# Substitutions in a minibinder against a DUF169 protein

The target is a bacterial DUF169 domain-containing protein.

Target sequence: MKETFERFVEAFEMSEYPVLFGYSDDLPAGTLLPPVGEHVCLFALLARTRKEGNPVAFSRSHHGCLGGGYYMGFLDKPREGIEYILSCGIPGQMEGKRFLKTPEIARSRIAQGGGVPAPKKFALFTRADRAQHGEDPEVVIFFAPPDILGGLHALANFDREDEAVVAPFSSGCCAVVTHPLKEGARADARAVLGLFDLSVRTRVQRDVLTFAVPYRMYLRMAENVPESFLVTKTWGVIRKRVRD

Starting binder sequence: GYEITAEVLGIDEENRLVHARIRVIDPDGNPADVDLELNLYAPGASPAEVRAPLDSLARDYADDLDELN

Computed backbone of the complex, before any changes:
């Protein structure tokens, strides 16, 4: 597992390892969790994982926020009033985000599905170079600028007769947890291009998005590297400016 | 330079969590952009044994300020 990620990161000349997501009943020592009762953004904590390699975890009691708790599969219902939060708000109580025109549109999107029920006590995020031997992850999450995202997009499609990447309109948590988990259950799994959630954009560098890949799809992508565009002159030109 | 603090707010012995607050103070004595609460999972560690990990974590946040702001 670790050696595969090292070769993959080297092939793209990425500046950082991907973050691995999965469920676990145990935590590595040094894992960071949000406090009980305080709102903490997933991506604010993941900054420690990305930069320093600290594992980060969430659970039913330590979920960071109600939306995250719901989409990670720990809570049974979305946040009360979420349809107004995503739309026009409620006068005198909350300013809506106005990402969706009406509460009816927001309610319809929410009704189309929620998170996959959490099969274990913790949702655990680890940096790929720090992952311990054991269970395979569910999702491989790349944080990357456009040149690398373009490469990941191309590689995801390399052996497919149909489109292999989707960019659903969704929260940051949905983009790296919910959608890729659901895609991983499909025979024709797709990678999820995301982090278009404007409410969390300031938690990452301005030119960084996420590319979240179901683990078995990642394995196929890694196997395809030697036959792909990554060995061509076209990529060689891009590599020079990715290295900076 | 920057001054860092990691204050233990409480300990949840059942879940092996240390509740802490991390603050970074800039050279002018003002709080920097780091003032947050979190939990550290520290199985088997006594309260004294978590001091070094917490101080290291606070240092990491201070080091990030050169990059973020």
């Amino acid at each position: 597992m670790k050696e595969t990620f090292e070769r993959f990161v080297e092939a793209f000349e990425m500046s950082e390892y991907p973050v691995l997501f999965g469920y676990s009943d145990d935590l590595p020592a040094g894992t960071l969790l949000p406090p009980v009762g305080e709102h903490v953004c997933l991506f604010a904590l993941l900054a420690r994982t990305r930069k320093e390699g600290n594992p980060v975890a969430f659970s039913r009691s330590h979920h960071g926020c109600l939306g995250g708790g719901y989409y990670m599969g720990f809570l049974d219902k979305p946040r009360e009033g979420i349809e107004y939060i995503l739309s026009c708000g409620i006068p005198g109580q909350m300013e809506g985000k106005r990402f969706l025109k009406t509460p009816e549109i927001a309610r319809s999107r929410i009704a189309q599905g929620g998170g996959v029920p959490a099969p274990k006590k913790f949702a655990l995020f680890t940096r790929a170079d720090r992952a311990q031997h054991g269970e395979d992850p569910e999702v491989v999450i790349f944080f990357a600028p456009p040149d690398i995202l373009g490469g990941l997009h191309a590689l995801a499609n390399f052996d497919r007769e149909d489109e292999a990447v989707v960019a659903p309109f969704s929260s940051g948590c949905c983009a790296v947890v919910t959608h890729p988990l659901k895609e991983g259950a499909r025979a024709d799994a797709r990678a999820v291009l995301g982090l278009f959630d404007l409410s969390v954009r300031t938690r990452v560098q301005r030119d960084v998005l996420t590319f979240a890949v179901p683990y078995r799809m990642y394995l196929r992508m890694a196997e395809n590297v030697p036959e792909s565009f990554l060995v061509t002159k076209t990529w060689g030109v891009i590599r020079k400016r990715v290295r900076d | 330079g920057y001054e860092i603090t990691a204050e233990v707010l409480g300990i949840d012995e059942e879940n092996r969590l240390v509740h802490a607050r991390i603050r970074v103070i800039d050279p002018d004595g003002n709080p920097a952009d780091v003032d947050l609460e979190l939990n550290l999972y520290a199985p088997g560690a006594s309260p004294a044994e978590v001091r070094a990990p917490l101080d290291s974590l606070a240092r990491d946040y201070a080091d990030d300020l050169d990059e973020l702001n």

Nothing here was measured in a laboratory: all structures and effects on binding are computed predictions.

## The binder's helix and third strand

What does L57M do to the starting binder?

Result: It is expected to hurt binding greatly. L57, on the binder's helix, rests against the target's L32 and R48, and with methionine there is no reliable predicted complex. Both side chains are hydrophobic, so leucine's compact, branched shape may be what matters.

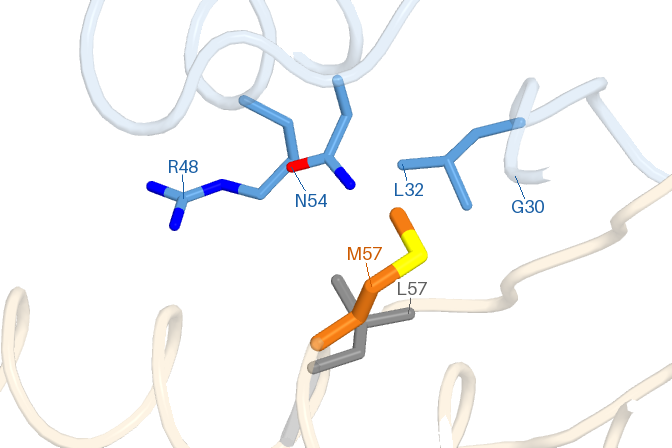
L57M overlaid on the earlier pose near target L32 and R48, with the old side chain gray, the new one orange and target residues blue. The close-ups each come from a single predicted structure, whose polar contacts are dashed; the text goes by what most predictions agree on, which may be fewer bonds.

How does the starting binder fare with L17V/E67F?

Result: The pair is expected to hurt badly. Binder L17, on the second strand, touches target H62, while E67, in the tail, forms a salt bridge with target K51. Valine has less reach and phenylalanine has no charge, but the design cannot be placed with confidence, and either substitution could be responsible.

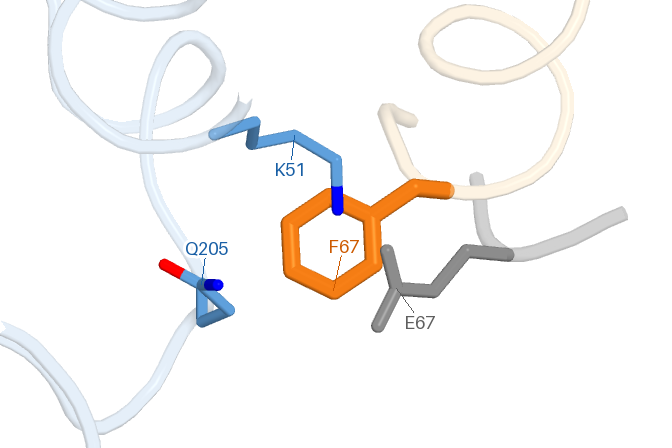
E67F overlaid on the earlier pose beside target K51 and Q205.

What about E37M/Y41K, both on the third strand?

Result: Expect these to hurt severely. Binder E37 lies against target P35, and Y41 covers target L27, P28 and T31 while its backbone bonds to G30 and T31. Methionine would remove a negative charge near target E38, yet no dependable binding arrangement emerges. Losing the aromatic ring is a plausible cause, though it is not isolated here.

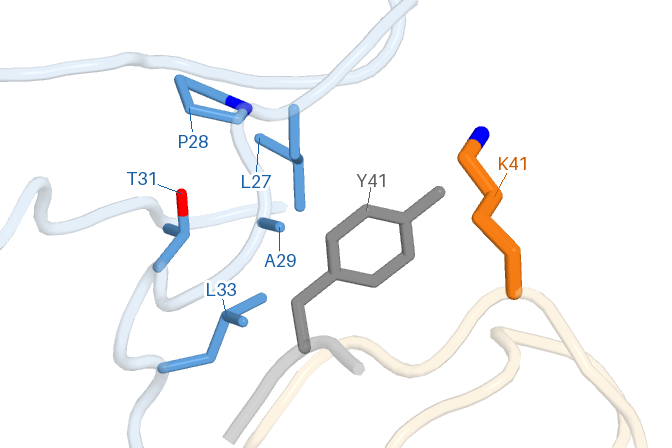
Y41K overlaid on the earlier pose among target L27, P28 and T31.

Does P53Q, in the helix, make a difference?

Result: It is expected to help, and this becomes the best design so far. Binder P53 has no lasting target contact, and glutamine only grazes target G30. That hardly explains the gain; replacing proline may simply suit the helix.

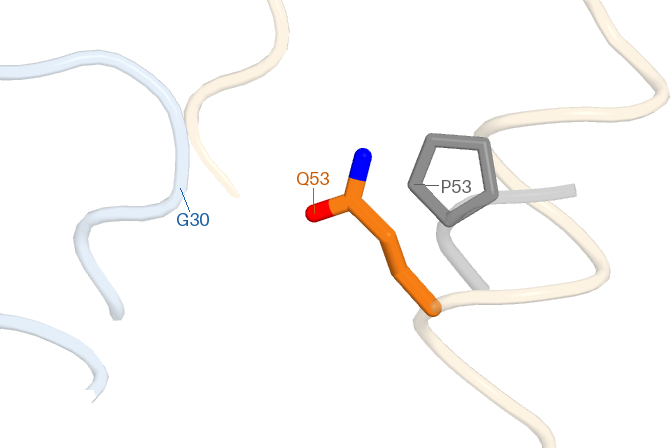
P53Q beside target G30.

With Q53 carried forward, what follows from E37V/P43S?

Result: This design is expected to hurt binding sharply. Binder E37 sits against target P35, and P43, in the loop after the strand, against target A29. The new complex is too uncertain to read. Serine might loosen the loop, or valine might fit poorly beside P35.

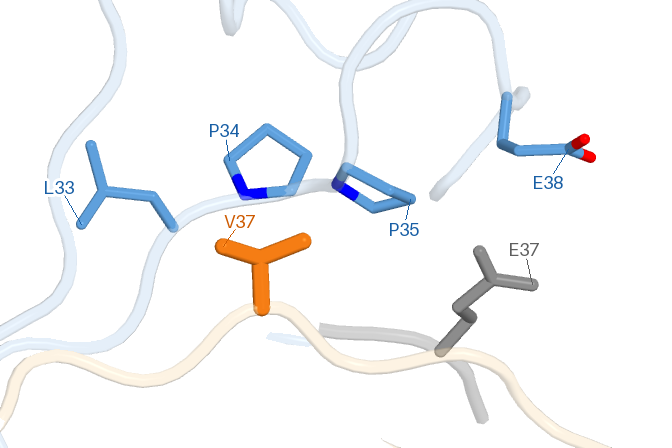
E37V overlaid on the earlier pose near target P35 and E38.

How do two helix tryptophans, Y61W/D63W, perform?

Result: They are expected to hurt. Binder W61 leans on target R48 as the tyrosine did, while W63 gives up aspartate's faint touch with target K51. Elsewhere, binder L36 gains target V40 and binder L40 loses target L32. The added bulk seems to rearrange the packing without winning the rings any new partners.

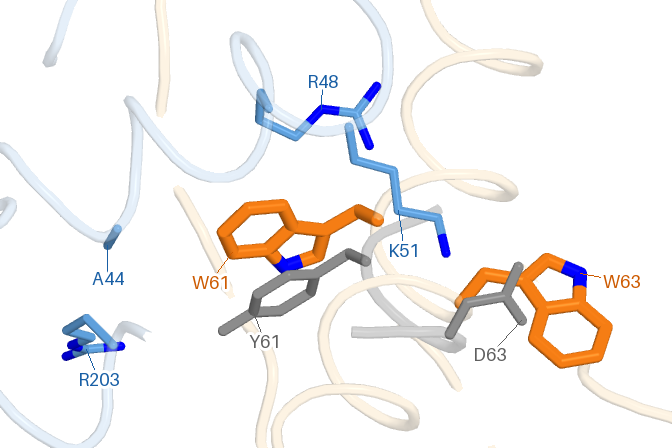
Y61W/D63W with target A44, R48, K51 and R203.

## Backbone pairing along the strand

What is the effect of N39S/Y41I?

Result: Together they are expected to hurt a great deal. Binder N39 pairs its backbone with target L33 and hydrogen-bonds to the backbone of target P34; Y41 continues the pairing at target G30 and T31. The smaller side chains may support this junction less well, though no trustworthy pose is available to show it.

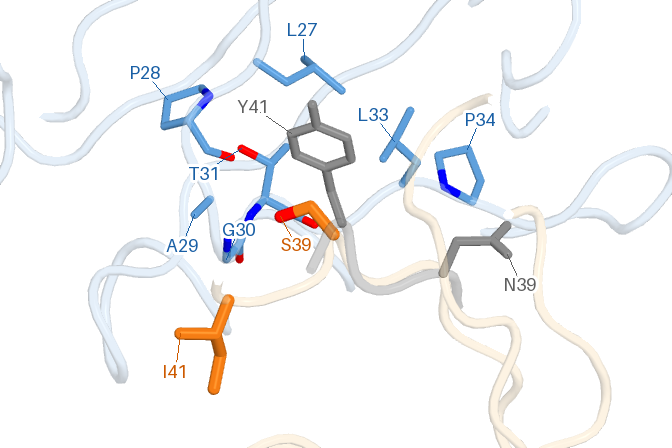
N39S/Y41I overlaid on the earlier pose along target G30, T31, L33 and P34.

Where does Y41P/L68D lead?

Result: It is expected to hurt heavily, leaving the binder without a convincing placement. Proline lacks the backbone NH used in strand pairing, which probably disturbs the bonds to target G30 and T31. In the binder's tail, aspartate also puts a charge where L68 meets the hydrophobic target residue V204.

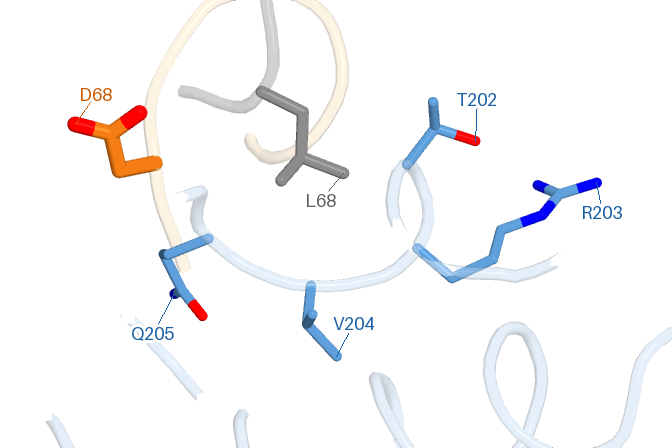
L68D overlaid on the earlier pose near target R203, V204 and Q205.

And E37Q/Y41P?

Result: This pair is also expected to hurt greatly, and the P53Q variant remains the best design so far. Glutamine keeps the size of binder E37 without its charge near target E38, yet the complex is again uncertain. Proline in the paired strand is the likelier culprit, although it is never tried alone.

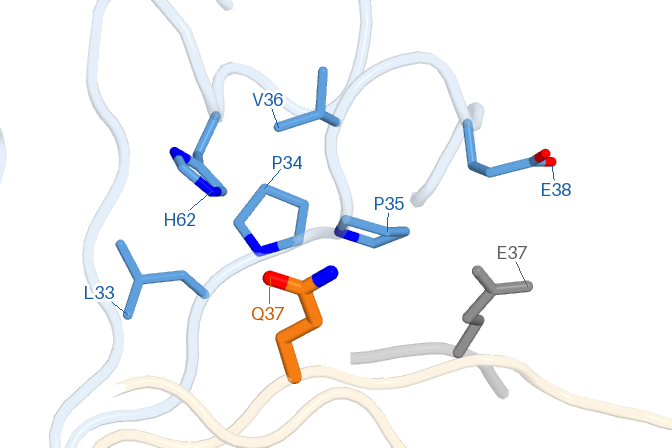
E37Q overlaid on the earlier pose beside target P35 and E38.

## The charged helix face and the tail

What happens with S56R/D60S on the helix?

Result: These substitutions are expected to help, and both are kept. Binder S56 hydrogen-bonds to target E52, whereas R56 lies along it and forms a salt bridge. Binder D60 holds a negative charge near that same glutamate; S60 removes it and hydrogen-bonds to target R48. Better charge matching probably explains the joint gain.

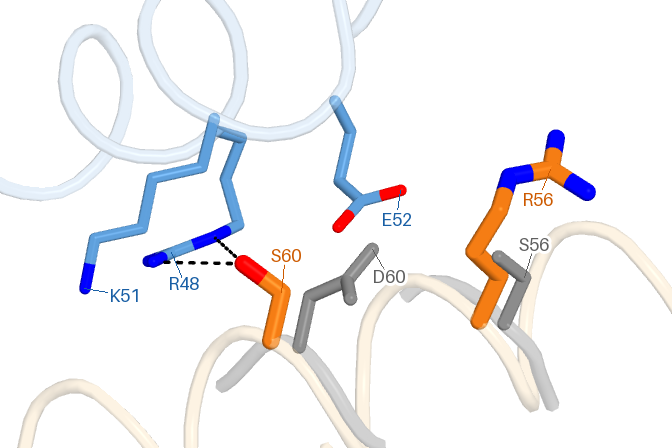
S56R/D60S facing target R48, K51 and E52.

How does V34P/Y61K compare with that design?

Result: It is expected to help, giving a new best design so far. Neither valine nor proline at binder loop position 34 holds a steady contact, and K61 trades tyrosine's packing on target R48 for a place near the like-charged target R203. The benefit may be indirect: binder D33 now forms a salt bridge with R203, and binder L36 settles against R48.

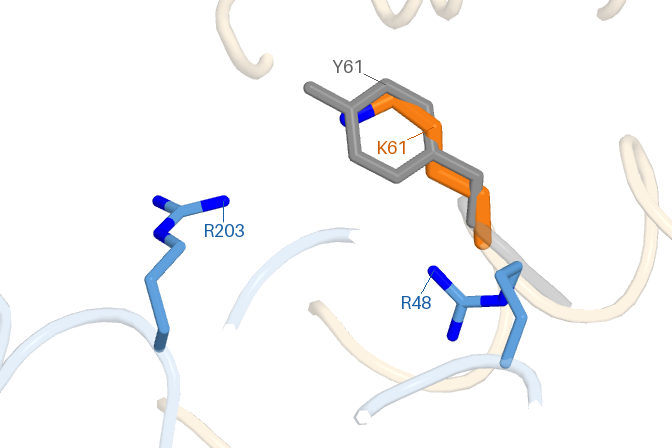
Y61K near target R48 and R203.

What comes of D33N/N69W?

Result: Expect the pair to help; both carry forward. Binder N69 only brushes target R206, but W69 nestles against target A47, R203, V204 and Q205. Next to it, binder L68 leaves V204 and pairs its backbone with R206. N33 loses the salt bridge to R203, which binder P34 now touches. Anchoring the tail plausibly outweighs that loss, though the substitutions are not tested separately.

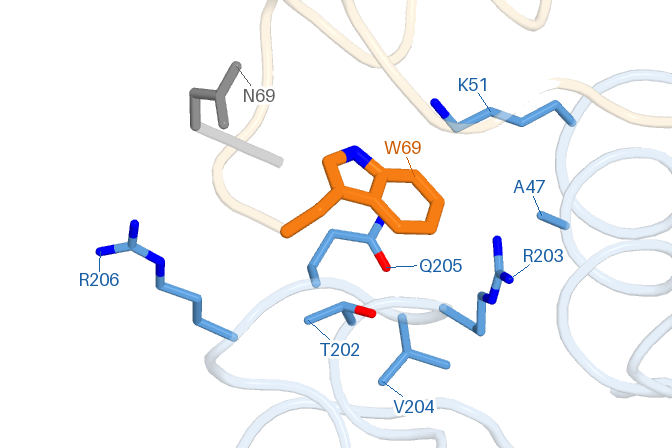
N69W among target A47, R203, V204 and Q205, with the old binder overlaid on the new pose.

Does D64Q, on the helix, change the prediction?

Result: It is expected to hurt. Binder D64 forms salt bridges with target R48 and K51. Glutamine still hydrogen-bonds to R48 and reaches the backbone of target A47, but neutral bonds apparently cannot replace the charge pairing. The tail also loses its backbone bond to target R206, and D64 stays.

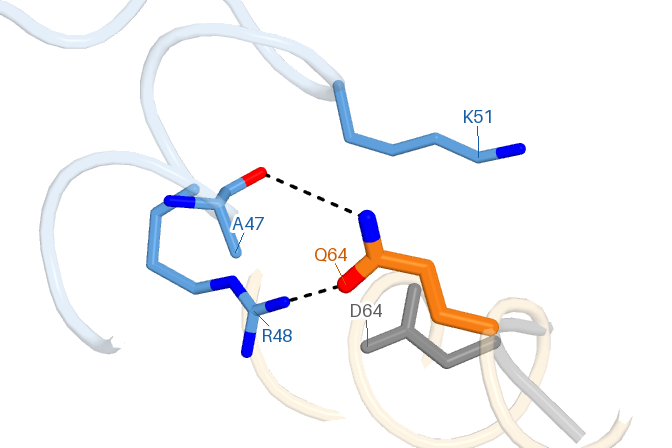
D64Q with target A47, R48 and K51.

## Around the target's strand and its flanking loops

What does P43L do in the binder's loop?

Result: This single substitution is expected to hurt severely. P43 rests on target A29, and with leucine no reliable complex is predicted. Proline's rigid ring may shape the turn out of the paired strand in a way that a larger, more flexible residue cannot.

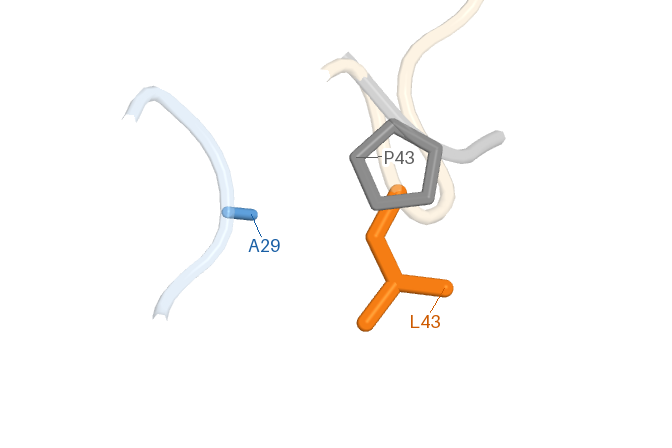
P43L beside target A29.

How does the helix respond to L57S/D64P?

Result: The pair is expected to hurt badly, with the binder's position left unresolved. Serine would give up leucine's packing against target L32, R48 and E52. Proline would remove the salt bridges to target R48 and K51 and could distort the helix. Both positions are already sensitive to single substitutions.

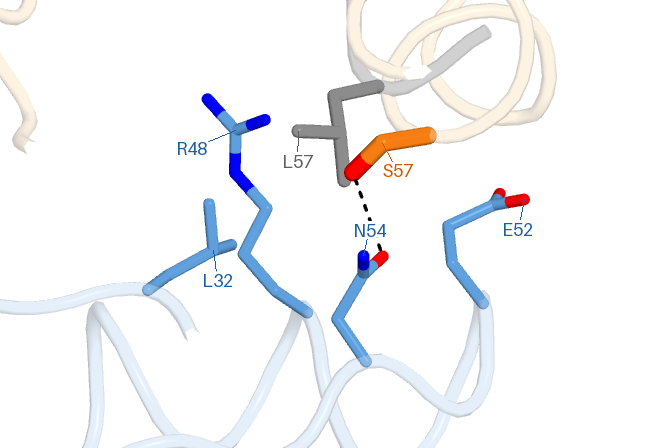
L57S near target L32, R48 and E52.

What about H19R, on the second strand?

Result: It is expected to leave binding about the same, so H19 is retained. Both side chains touch target P35. Arginine adds a hydrogen bond to the backbone of target V36, while binder P34 loses touch with target R203. An extra bond need not bring a net gain.

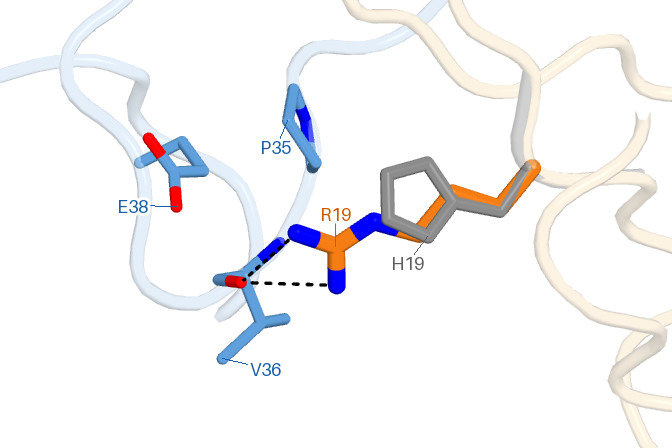
H19R with target P35, V36 and E38.

How does N39V/Y41I fare?

Result: It is expected to hurt. The backbone pairing with target G30, T31 and L33 survives, but binder V39 lacks asparagine's hydrogen bond to target P34, and I41 no longer covers target P28 and A29. New packing on target P35 and L33 apparently does not compensate, suggesting that side chains matter here as well as backbone.

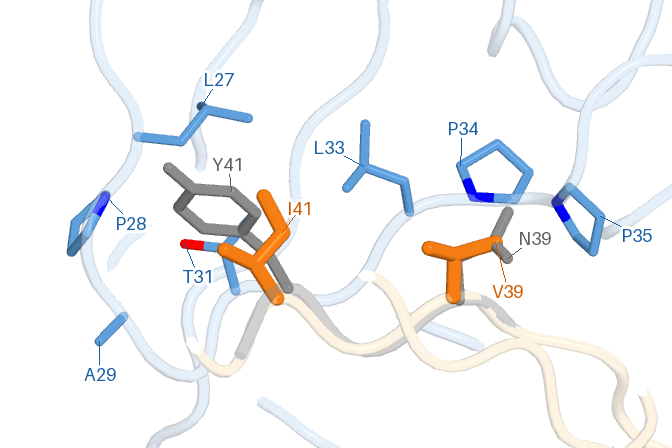
N39V/Y41I along target P28, A29, L33, P34 and P35.

What is the outcome of N39M/L40S?

Result: These are expected to hurt greatly, and the binder shifts on the target. M39 loses the bonds to target L33 and P34 and lies against target G30 and L32. Binder position 40, which formerly just rested on G30, now pairs with target G30 and T31 as Y41 did. The strand appears to slip out of register, and binder H19, P34 and L36 lose contacts.

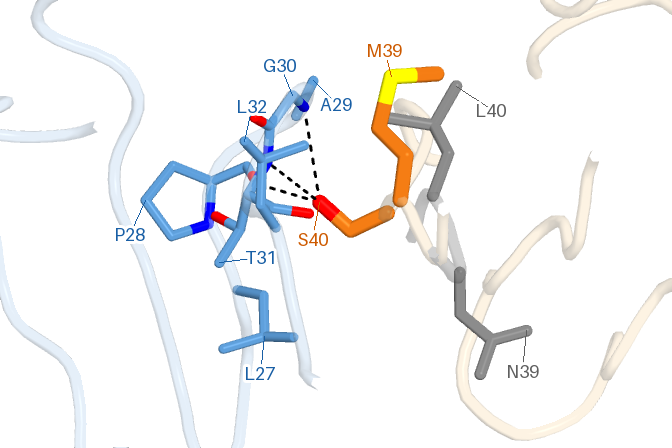
N39M/L40S near target G30, T31 and L32, with the old binder overlaid on the new pose.

## The whole interface

The best design overall carries D33N/V34P/P53Q/S56R/D60S/Y61K/N69W and is predicted to bind far better than the start.

Final binder sequence: GYEITAEVLGIDEENRLVHARIRVIDPDGNPANPDLELNLYAPGASPAEVRAQLDRLARSKADDLDELW

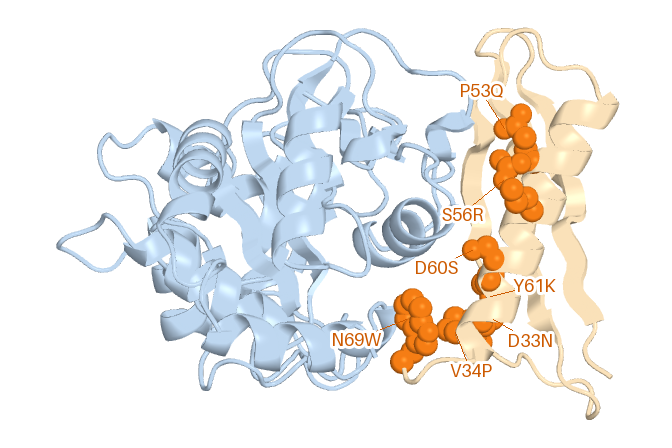
The final complex, with the target pale blue, the binder pale orange and side chains that differ from the start as orange spheres.

The predictions favor a binder strand paired with the target from G30 to L33, with asparagine at binder position 39, tyrosine at 41 and proline at 43. On the binder's helix they favor leucine at 57, an acid at 64 for target R48 and K51, and a positive residue at 56 together with a small neutral one at 60 facing target E52. In the tail, a large aromatic residue at 69 appears to suit the patch formed by target A47 and R203 to Q205.

They argue against methionine at binder position 57, leucine at 43 and losing the charge at 64. On the evidence of paired substitutions, they also disfavor proline at 41, tryptophans at both 61 and 63, and changes that move the strand out of register.